Q: What surface does this minibinder cover on its target, a transcriptional regulator with an XRE-family HTH domain from the Rhizobium/Agrobacterium group?

The target is: MLSKGKVPHAIDVEVGSRVRVRRKILGMSQTQLAESLGVTFQQVQKYEKGSNRIVASRLQNMAEILSVPISYFFGESALSSIVSDVKTELSEGRDLTAFVETPEATEINIAFSKIKSPIVRKRIVVLLTSIADALKPQ

The starting binder is: DFIVESLLEEFKELLKKMTDEQKITVARKAIRLIIDLANSGKPDTDPDATIANIYEQLIAEARRLLN

Modelled complex:
Amino acid sequence: MLSKGKVPHAIDVEVGSRVRVRRKILGMSQTQLAESLGVTFQQVQKYEKGSNRIVASRLQNMAEILSVPISYFFGESALSSIVSDVKTELSEGRDLTAFVETPEATEINIAFSKIKSPIVRKRIVVLLTSIADALKPQ
Amino acid sequence: DFIVESLLEEFKELLKKMTDEQKITVARKAIRLIIDLANSGKPDTDPDATIANIYEQLIAEARRLLN
């Protein structure tokens, strides 16, 4: 199937949404990402919507620019990456602000933003911190 | 009052007995429970019960993995 810009393929939609999510975490505009990739702003918009397929070489460039492994764009590895990032941040003594800035934290940040109870929010932070602490080497 | 704290301490003691692979499995379940809570759309009328339920599910998973 070679439809361009008409019916996005599901995997291209998923990849594009993860590009958008990671770009936003880094505070990068679509224009800034376009400049780094050597493409137009409009091409980045289409990539993020999944209406233009991202060729493998460009996806590798995106991974480098966005400071993620290429596997980040394909879904299920995101949970493993979130756990690894929490472990790394706590073993280096960094606070949760640094965790929130990681590429794999956006999904849980969005979910966490929907939880309104201050008590529940605080307990979730304690829970995640306890798990990350348990994963420290030593 | 202290029931939530007691459940957290029990969970932390179980974590000490687990391999890194088992801890990662429990971490994935914790993230799923948090996402499910966020997407439930239910008003939070009993925060302690909500948290106790999450901790109890994680304790159960940890004990299952340690068997």

A: It covers a mostly helical surface where hydrophobic residues such as Ile124, Leu127, Leu128 and Ile131 lie alongside the charged Lys114 and Arg123. Positions up to 67 here belong to the three-helix binder, and higher numbers to the target. Every structure is computed, and every change in binding reflects how a prediction model rates the interface, with nothing measured. Each candidate is compared with the parent, the best design so far.

Q: What happens with Ala27 to Ile, Ile35 to Thr and Pro47 to Tyr together?

A: In helix 2, Ala27 rests on Val83 and Ile35 grazes Ala111, while Pro47 in helix 3 meets Ile119. The swaps are predicted to diminish binding sharply, so the start remains the parent. No reliable pose emerges. Added bulk at two contact points may spoil the fit, but no single swap can be blamed.

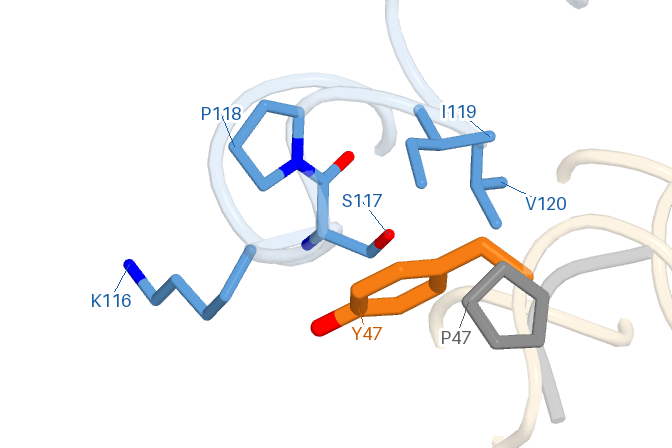
Pro47 to Tyr, laid onto the parent's pose near Pro118 and Ile119, with the old side chain gray, the new one orange and target residues blue. Dashes in these pictures mark polar contacts in a single prediction; a bond that most other predictions lack is treated as absent in the text.

Q: And Ala38 to Gly alone?

A: Ala38, in helix 2, sits against Ala111, Lys114 and Ile115. Removing its methyl group is predicted to boost binding, and this candidate becomes the parent. Gly38 only brushes those residues, and the binder shifts: Arg32 forms a salt bridge with Glu107, Ile35 also meets Glu107, and Ile34 reaches Ile108. Arg123 loses its packing with Glu5 and its backbone hydrogen bond with Tyr55. Glycine usually costs helix stability, but here it probably lets the helix settle more snugly against the target.

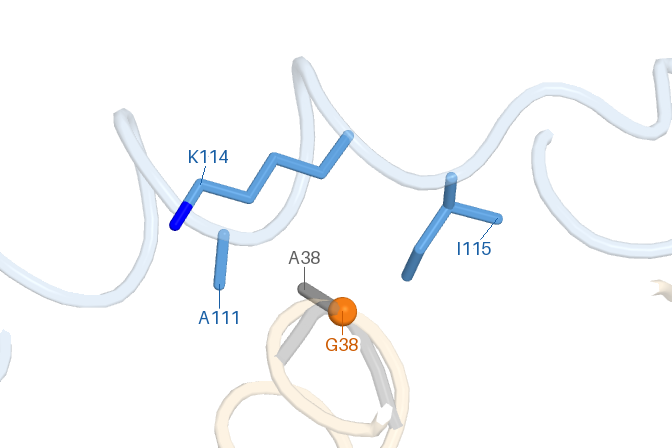
Ala38 to Gly beside Ala111, Lys114 and Ile115, with the old binder laid onto the new pose.

Q: What does Met18 to Tyr do?

A: Met18 lies in the loop after helix 1, without lasting target contact. The swap is predicted to diminish binding greatly and is dropped. Tyrosine makes no steady contact either, so the interface contacts do not explain the result.

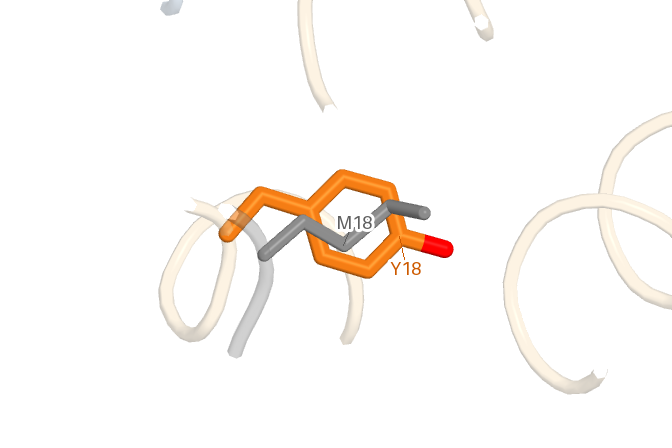
Met18 to Tyr, with no target residue near enough to draw.

Q: How about Lys16 to Phe with Ile34 to Phe?

A: Lys16 in helix 1 has no regular target partner, whereas Ile34 in helix 2 nestles among Ile108, Ile124 and Leu128. Predicted binding is greatly diminished, and the parent stays. The candidate cannot be placed with confidence. A rigid ring may be too large for the space at 34, though the other swap could contribute.

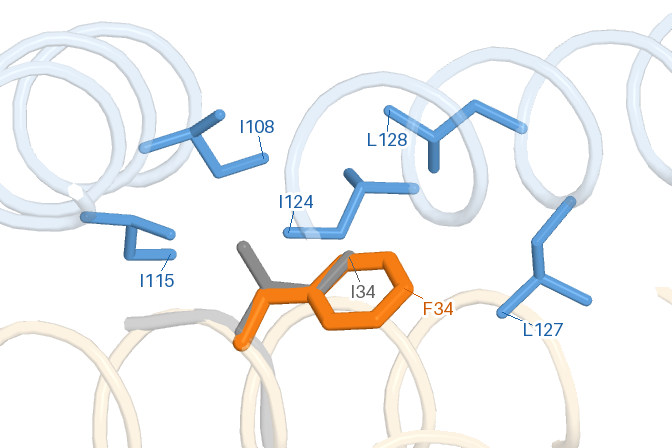
Ile34 to Phe among the target's Ile108, Ile124 and Leu128.

Q: What comes of Glu5 to Asp and Asp20 to Arg?

A: Glu5 in helix 1 forms a salt bridge with Arg123, and Asp20 in helix 2 just reaches Leu135. The pair is predicted to boost binding, and both swaps carry forward. The shorter Asp5 keeps the salt bridge, while Arg20 hydrogen bonds to the backbone of Leu135. That new bond from a long side chain is a plausible cause, although neither swap appears alone.

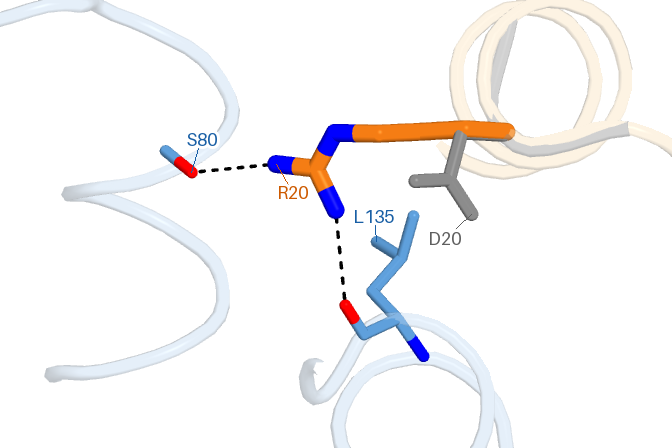
Asp20 to Arg near Ser80 and Leu135, with the old binder laid onto the new pose.

Q: And Arg28 to Phe, Ile51 to Val and Leu58 to Lys?

A: Arg28 in helix 2 pairs with Glu104. In helix 3, Ile51 lies against Val120 and Arg123, and Leu58 against Leu127. This set is predicted to diminish binding and is not kept. Phe28 rests on Leu79, and Val51 and Lys58 keep the old partners. Some packing appears elsewhere, but Ile34 loses Ile108, and Asp44 its hydrogen bond to Ser117. Giving up a salt bridge and placing a charge against a leucine are both likely costs.

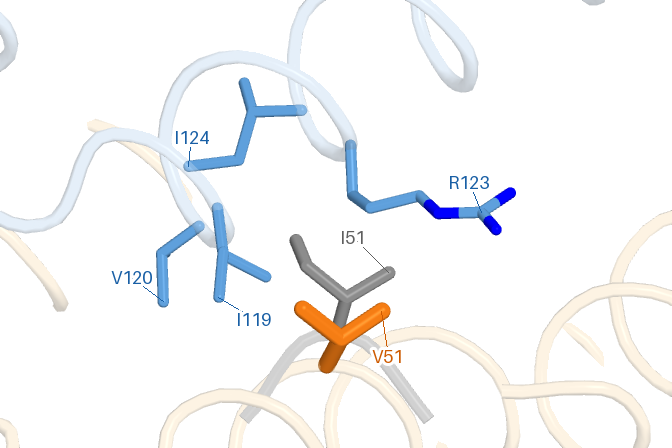
Ile51 to Val beside Val120, Arg123 and Ile124.

Q: What about Asp5 to Phe with Ile34 to Met?

A: Asp5 holds the bridge to Arg123, and Ile34 contacts Ile108, Ile124 and Leu128. The prediction is for much diminished binding, so the parent stands. Phe5 finds no steady partner, Met34 trades Leu128 for Phe112, and Ile35 loses Ile108. Either the missing charge pair or the rearranged hydrophobic packing could be responsible.

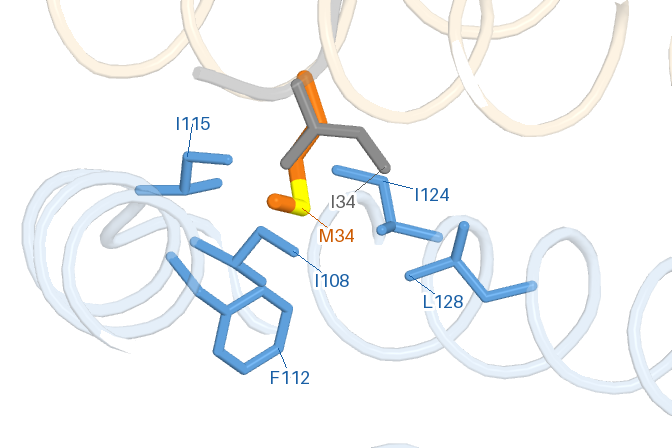
Ile34 to Met with Ile108, Phe112, Ile124 and Leu128.

Q: How does Asp44 to His fare?

A: Asp44, in the loop before helix 3, touches Ser117 and hydrogen bonds to it. Predicted binding is about unchanged, and the parent is retained. His44 lacks the bond but lies against both Ser117 and Val120, so extra packing may offset the loss.

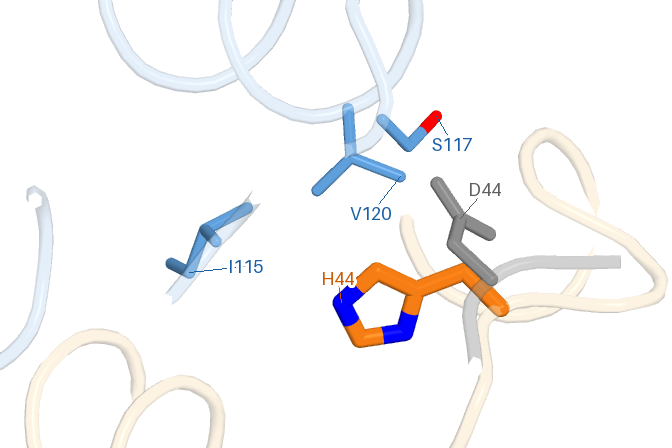
Asp44 to His near Ile115, Ser117 and Val120.

Q: What if helix 1 takes Leu8 to Ala, Phe11 to Ile and Leu15 to Arg?

A: Leu8 skims Val126 and Ser130, Phe11 covers Leu127 and Ile131, and Leu15 meets Ile131 and Ala134. Binding is predicted to stay roughly level, and the swaps are left behind. Ala8 and Ile11 make no steady contact, while Arg15 hydrogen bonds to Ser130. Lys12 also loses Ser130, and Lys23 loses Ala134. Perhaps the new bond compensates, or this end of the interface contributes relatively little.

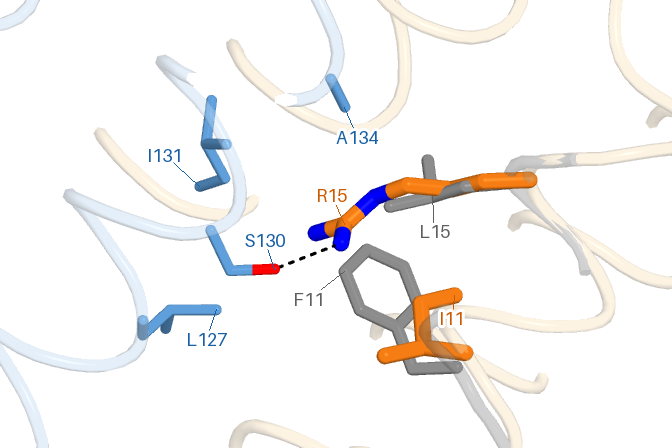
Leu15 to Arg and Phe11 to Ile by Leu127, Ser130, Ile131 and Ala134, with the old binder laid onto the new pose.

Q: And Ala27 to Leu?

A: In this parent, Ala27 makes only glancing contact with Ile131. The swap makes little predicted difference, so alanine stays. Leu27 packs more fully against Ile131, which suggests there is room here but little reward for filling it.

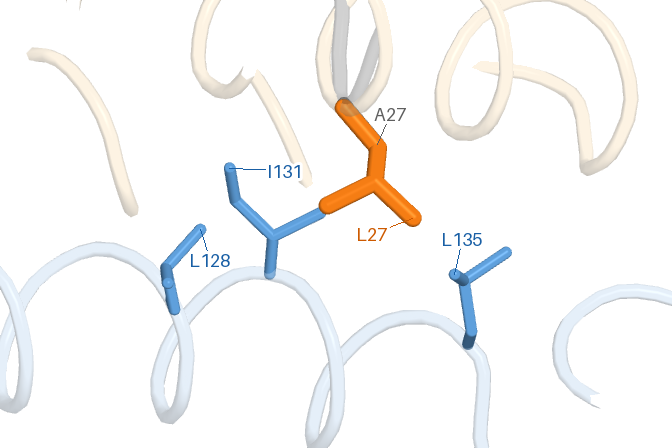
Ala27 to Leu near Leu128, Ile131 and Leu135, with the old binder laid onto the new pose.

Q: What follows from Lys23 to Leu, Ile34 to Asn and Ile35 to Val?

A: Along helix 2, Lys23 touches Ala134 and Leu135 and bonds to the Ala134 backbone, Ile34 sits in its hydrophobic cluster, and Ile35 spans Glu107, Ile108 and Ala111. These swaps are predicted to diminish binding severely, and none is kept. Leu23 still packs but cannot make the bond, Asn34 retains only Ile124, and Val35 loses Ile108. A polar amide among hydrophobic side chains is probably costly, though its share is uncertain.

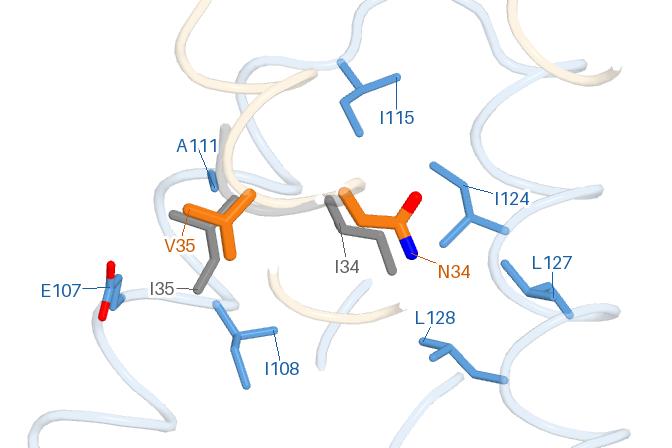
Ile34 to Asn and Ile35 to Val with Glu107, Ile108, Ala111, Ile124 and Leu128.

Q: How about Phe11 to Asn, Asp44 to Glu and Tyr55 to Phe?

A: Phe11 lies on Leu127 and Ile131, Asp44 bonds to Ser117, and Tyr55 in helix 3 leans on Leu127. The candidate is predicted to diminish binding and is set aside. Asn11 hardly reaches Leu127, Glu44 touches Ile115, Ser117 and Val120 without the bond, and Phe55 keeps Leu127. Earlier candidates lose contacts at 11 and 44 with little effect, so those losses alone are a weak explanation.

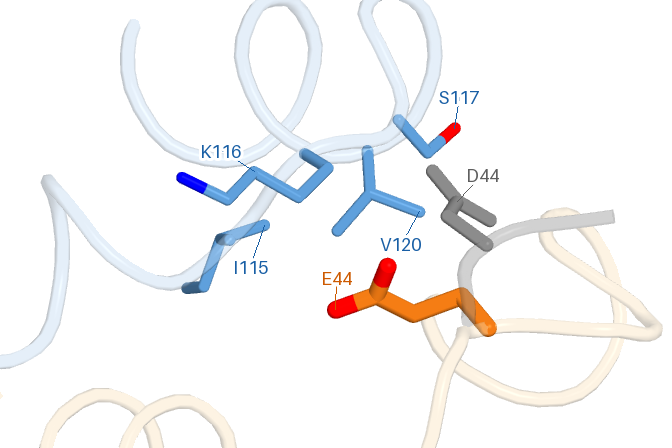
Asp44 to Glu beside Ile115, Ser117 and Val120.

Q: What happens with Asp1 to Ser, Asp44 to Ile and Ile51 to Met?

A: Asp1, at the binder's tip, forms a salt bridge with Arg123, Asp44 bonds to Ser117, and Ile51 meets Val120 and Arg123. Together the swaps are predicted to boost binding, giving a new parent. Ser1 only grazes Arg123, but Ile44 rests on Ser117 and Val120, and Met51 extends its reach to Ile124. Broader hydrophobic packing may outweigh the lost polar contacts, with no one swap clearly responsible.

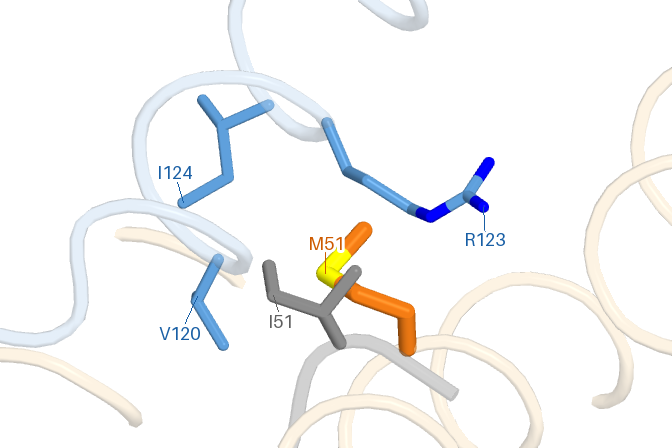
Ile51 to Met against Val120, Arg123 and Ile124.

Q: And Val4 to Asp, Ile34 to Val and Gly38 to Val?

A: Val4 in helix 1 touches Arg123, Ile34 keeps its usual cluster, and Gly38 lightly meets Ala111, Lys114 and Ile115. Modelled binding diminishes steeply, so the parent holds. Asp4 and Asp48 gain salt bridges to Arg123 as Asp5 loses its own, and Val34 no longer reaches Leu128. Val38 presses on its neighbours, while Leu37 loses Ile115 and Asn39 its hydrogen bond to Lys114. Bulk at 38 may prop the helix away, consistent with the glycine result, but the shorter side chain at 34 could matter too.

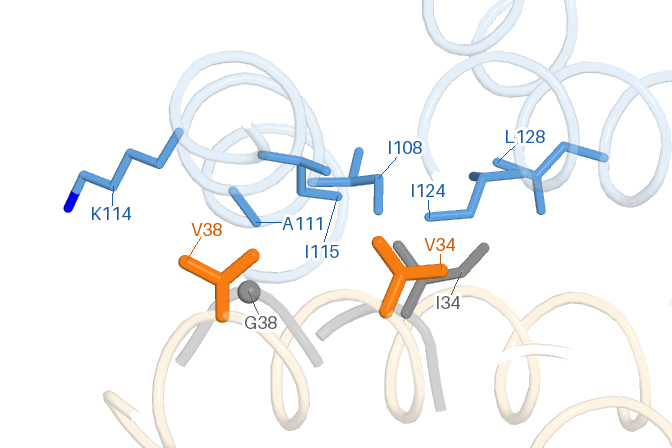
Ile34 to Val and Gly38 to Val with Ile108, Ala111, Lys114, Ile115, Ile124 and Leu128.

Q: What about Asp5 to His with Ile35 to Leu?

A: Asp5 pairs with Arg123, and Ile35 lies across Glu107, Ile108 and Ala111. The two are predicted to diminish binding, and neither is adopted. His5 has no steady partner and Leu35 loses Ala111. Arg28 also parts from Glu104, and Ile34 from Ile108. The lost salt bridges and a poorer seating of helix 2 may both contribute.

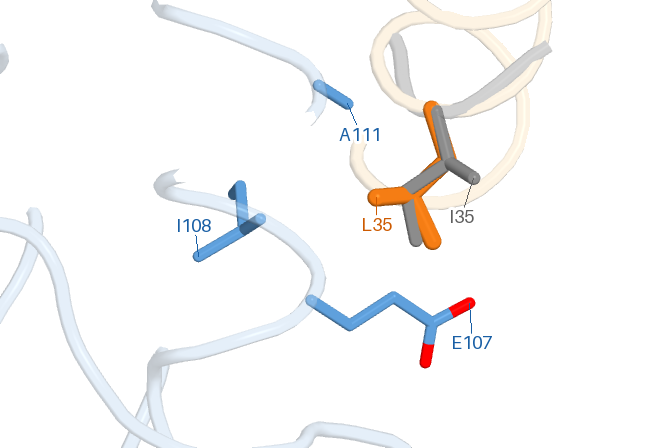
Ile35 to Leu beside Glu107, Ile108 and Ala111.

Q: How do Asp5 to Lys, Phe11 to Met and Met51 to Leu fare?

A: Asp5 bridges to Arg123, Phe11 covers Leu127 and Ile131, and Met51 touches Val120, Arg123 and Ile124. Diminished binding is predicted, and the parent stays. Lys5 and Met11 make no lasting contact, Leu51 misses Ile124, and Val4 leaves Arg123, although Tyr55 regains its backbone bond there. Lysine may be repelled by the arginine, and thinner packing could add to the cost.

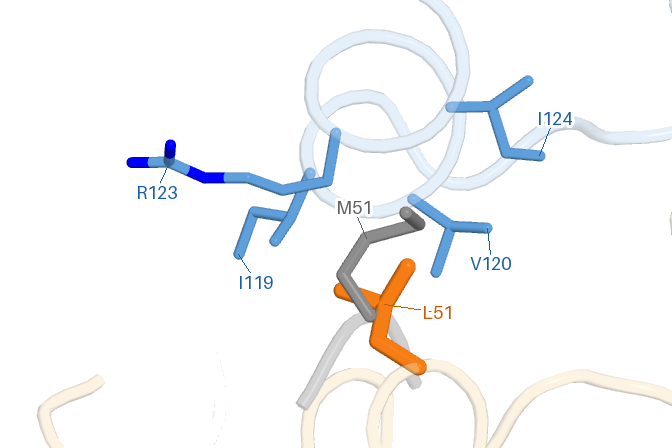
Met51 to Leu near Val120, Arg123 and Ile124.

Q: Which design ranks best overall?

A: It combines Asp1 to Ser, Glu5 to Asp, Asp20 to Arg, Ala38 to Gly, Asp44 to Ile and Ile51 to Met. These are predicted to boost binding greatly over the start, with a confidently modelled interface.

Its sequence is: SFIVDSLLEEFKELLKKMTREQKITVARKAIRLIIDLGNSGKPITDPDATMANIYEQLIAEARRLLN

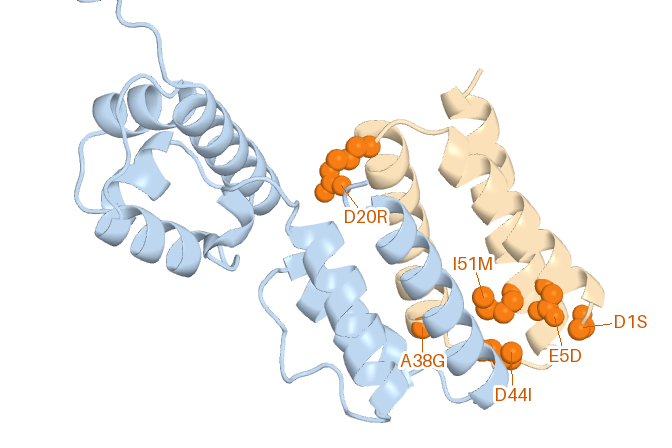
The whole final complex, with the target pale blue, the binder pale orange and side chains that differ from the start as orange spheres.

Q: So what does this target want from a binder?

A: The predictions favor a close fit along helix 2, with glycine at 38, the only gain traced to a single swap. They favor isoleucine at 34, against Ile108, Ile124 and Leu128, and at 35, across Glu107, Ile108 and Ala111. Ile44 and Met51 extend the hydrophobic cover around Val120, while Tyr55 and Leu58 lie on Leu127. Around this core, the preferred design has an acid at 5 for Arg123, Arg28 for Glu104, and Arg20 for the Leu135 backbone. Positions 8, 11, 15 and 27 tolerate some change.

The predictions disfavor replacing Ile34 or Ile35, adding bulk at 38 and removing the acid at 5, though that evidence comes mostly from combined swaps. They also disfavor tyrosine at 18, even though it makes no steady contact with the target.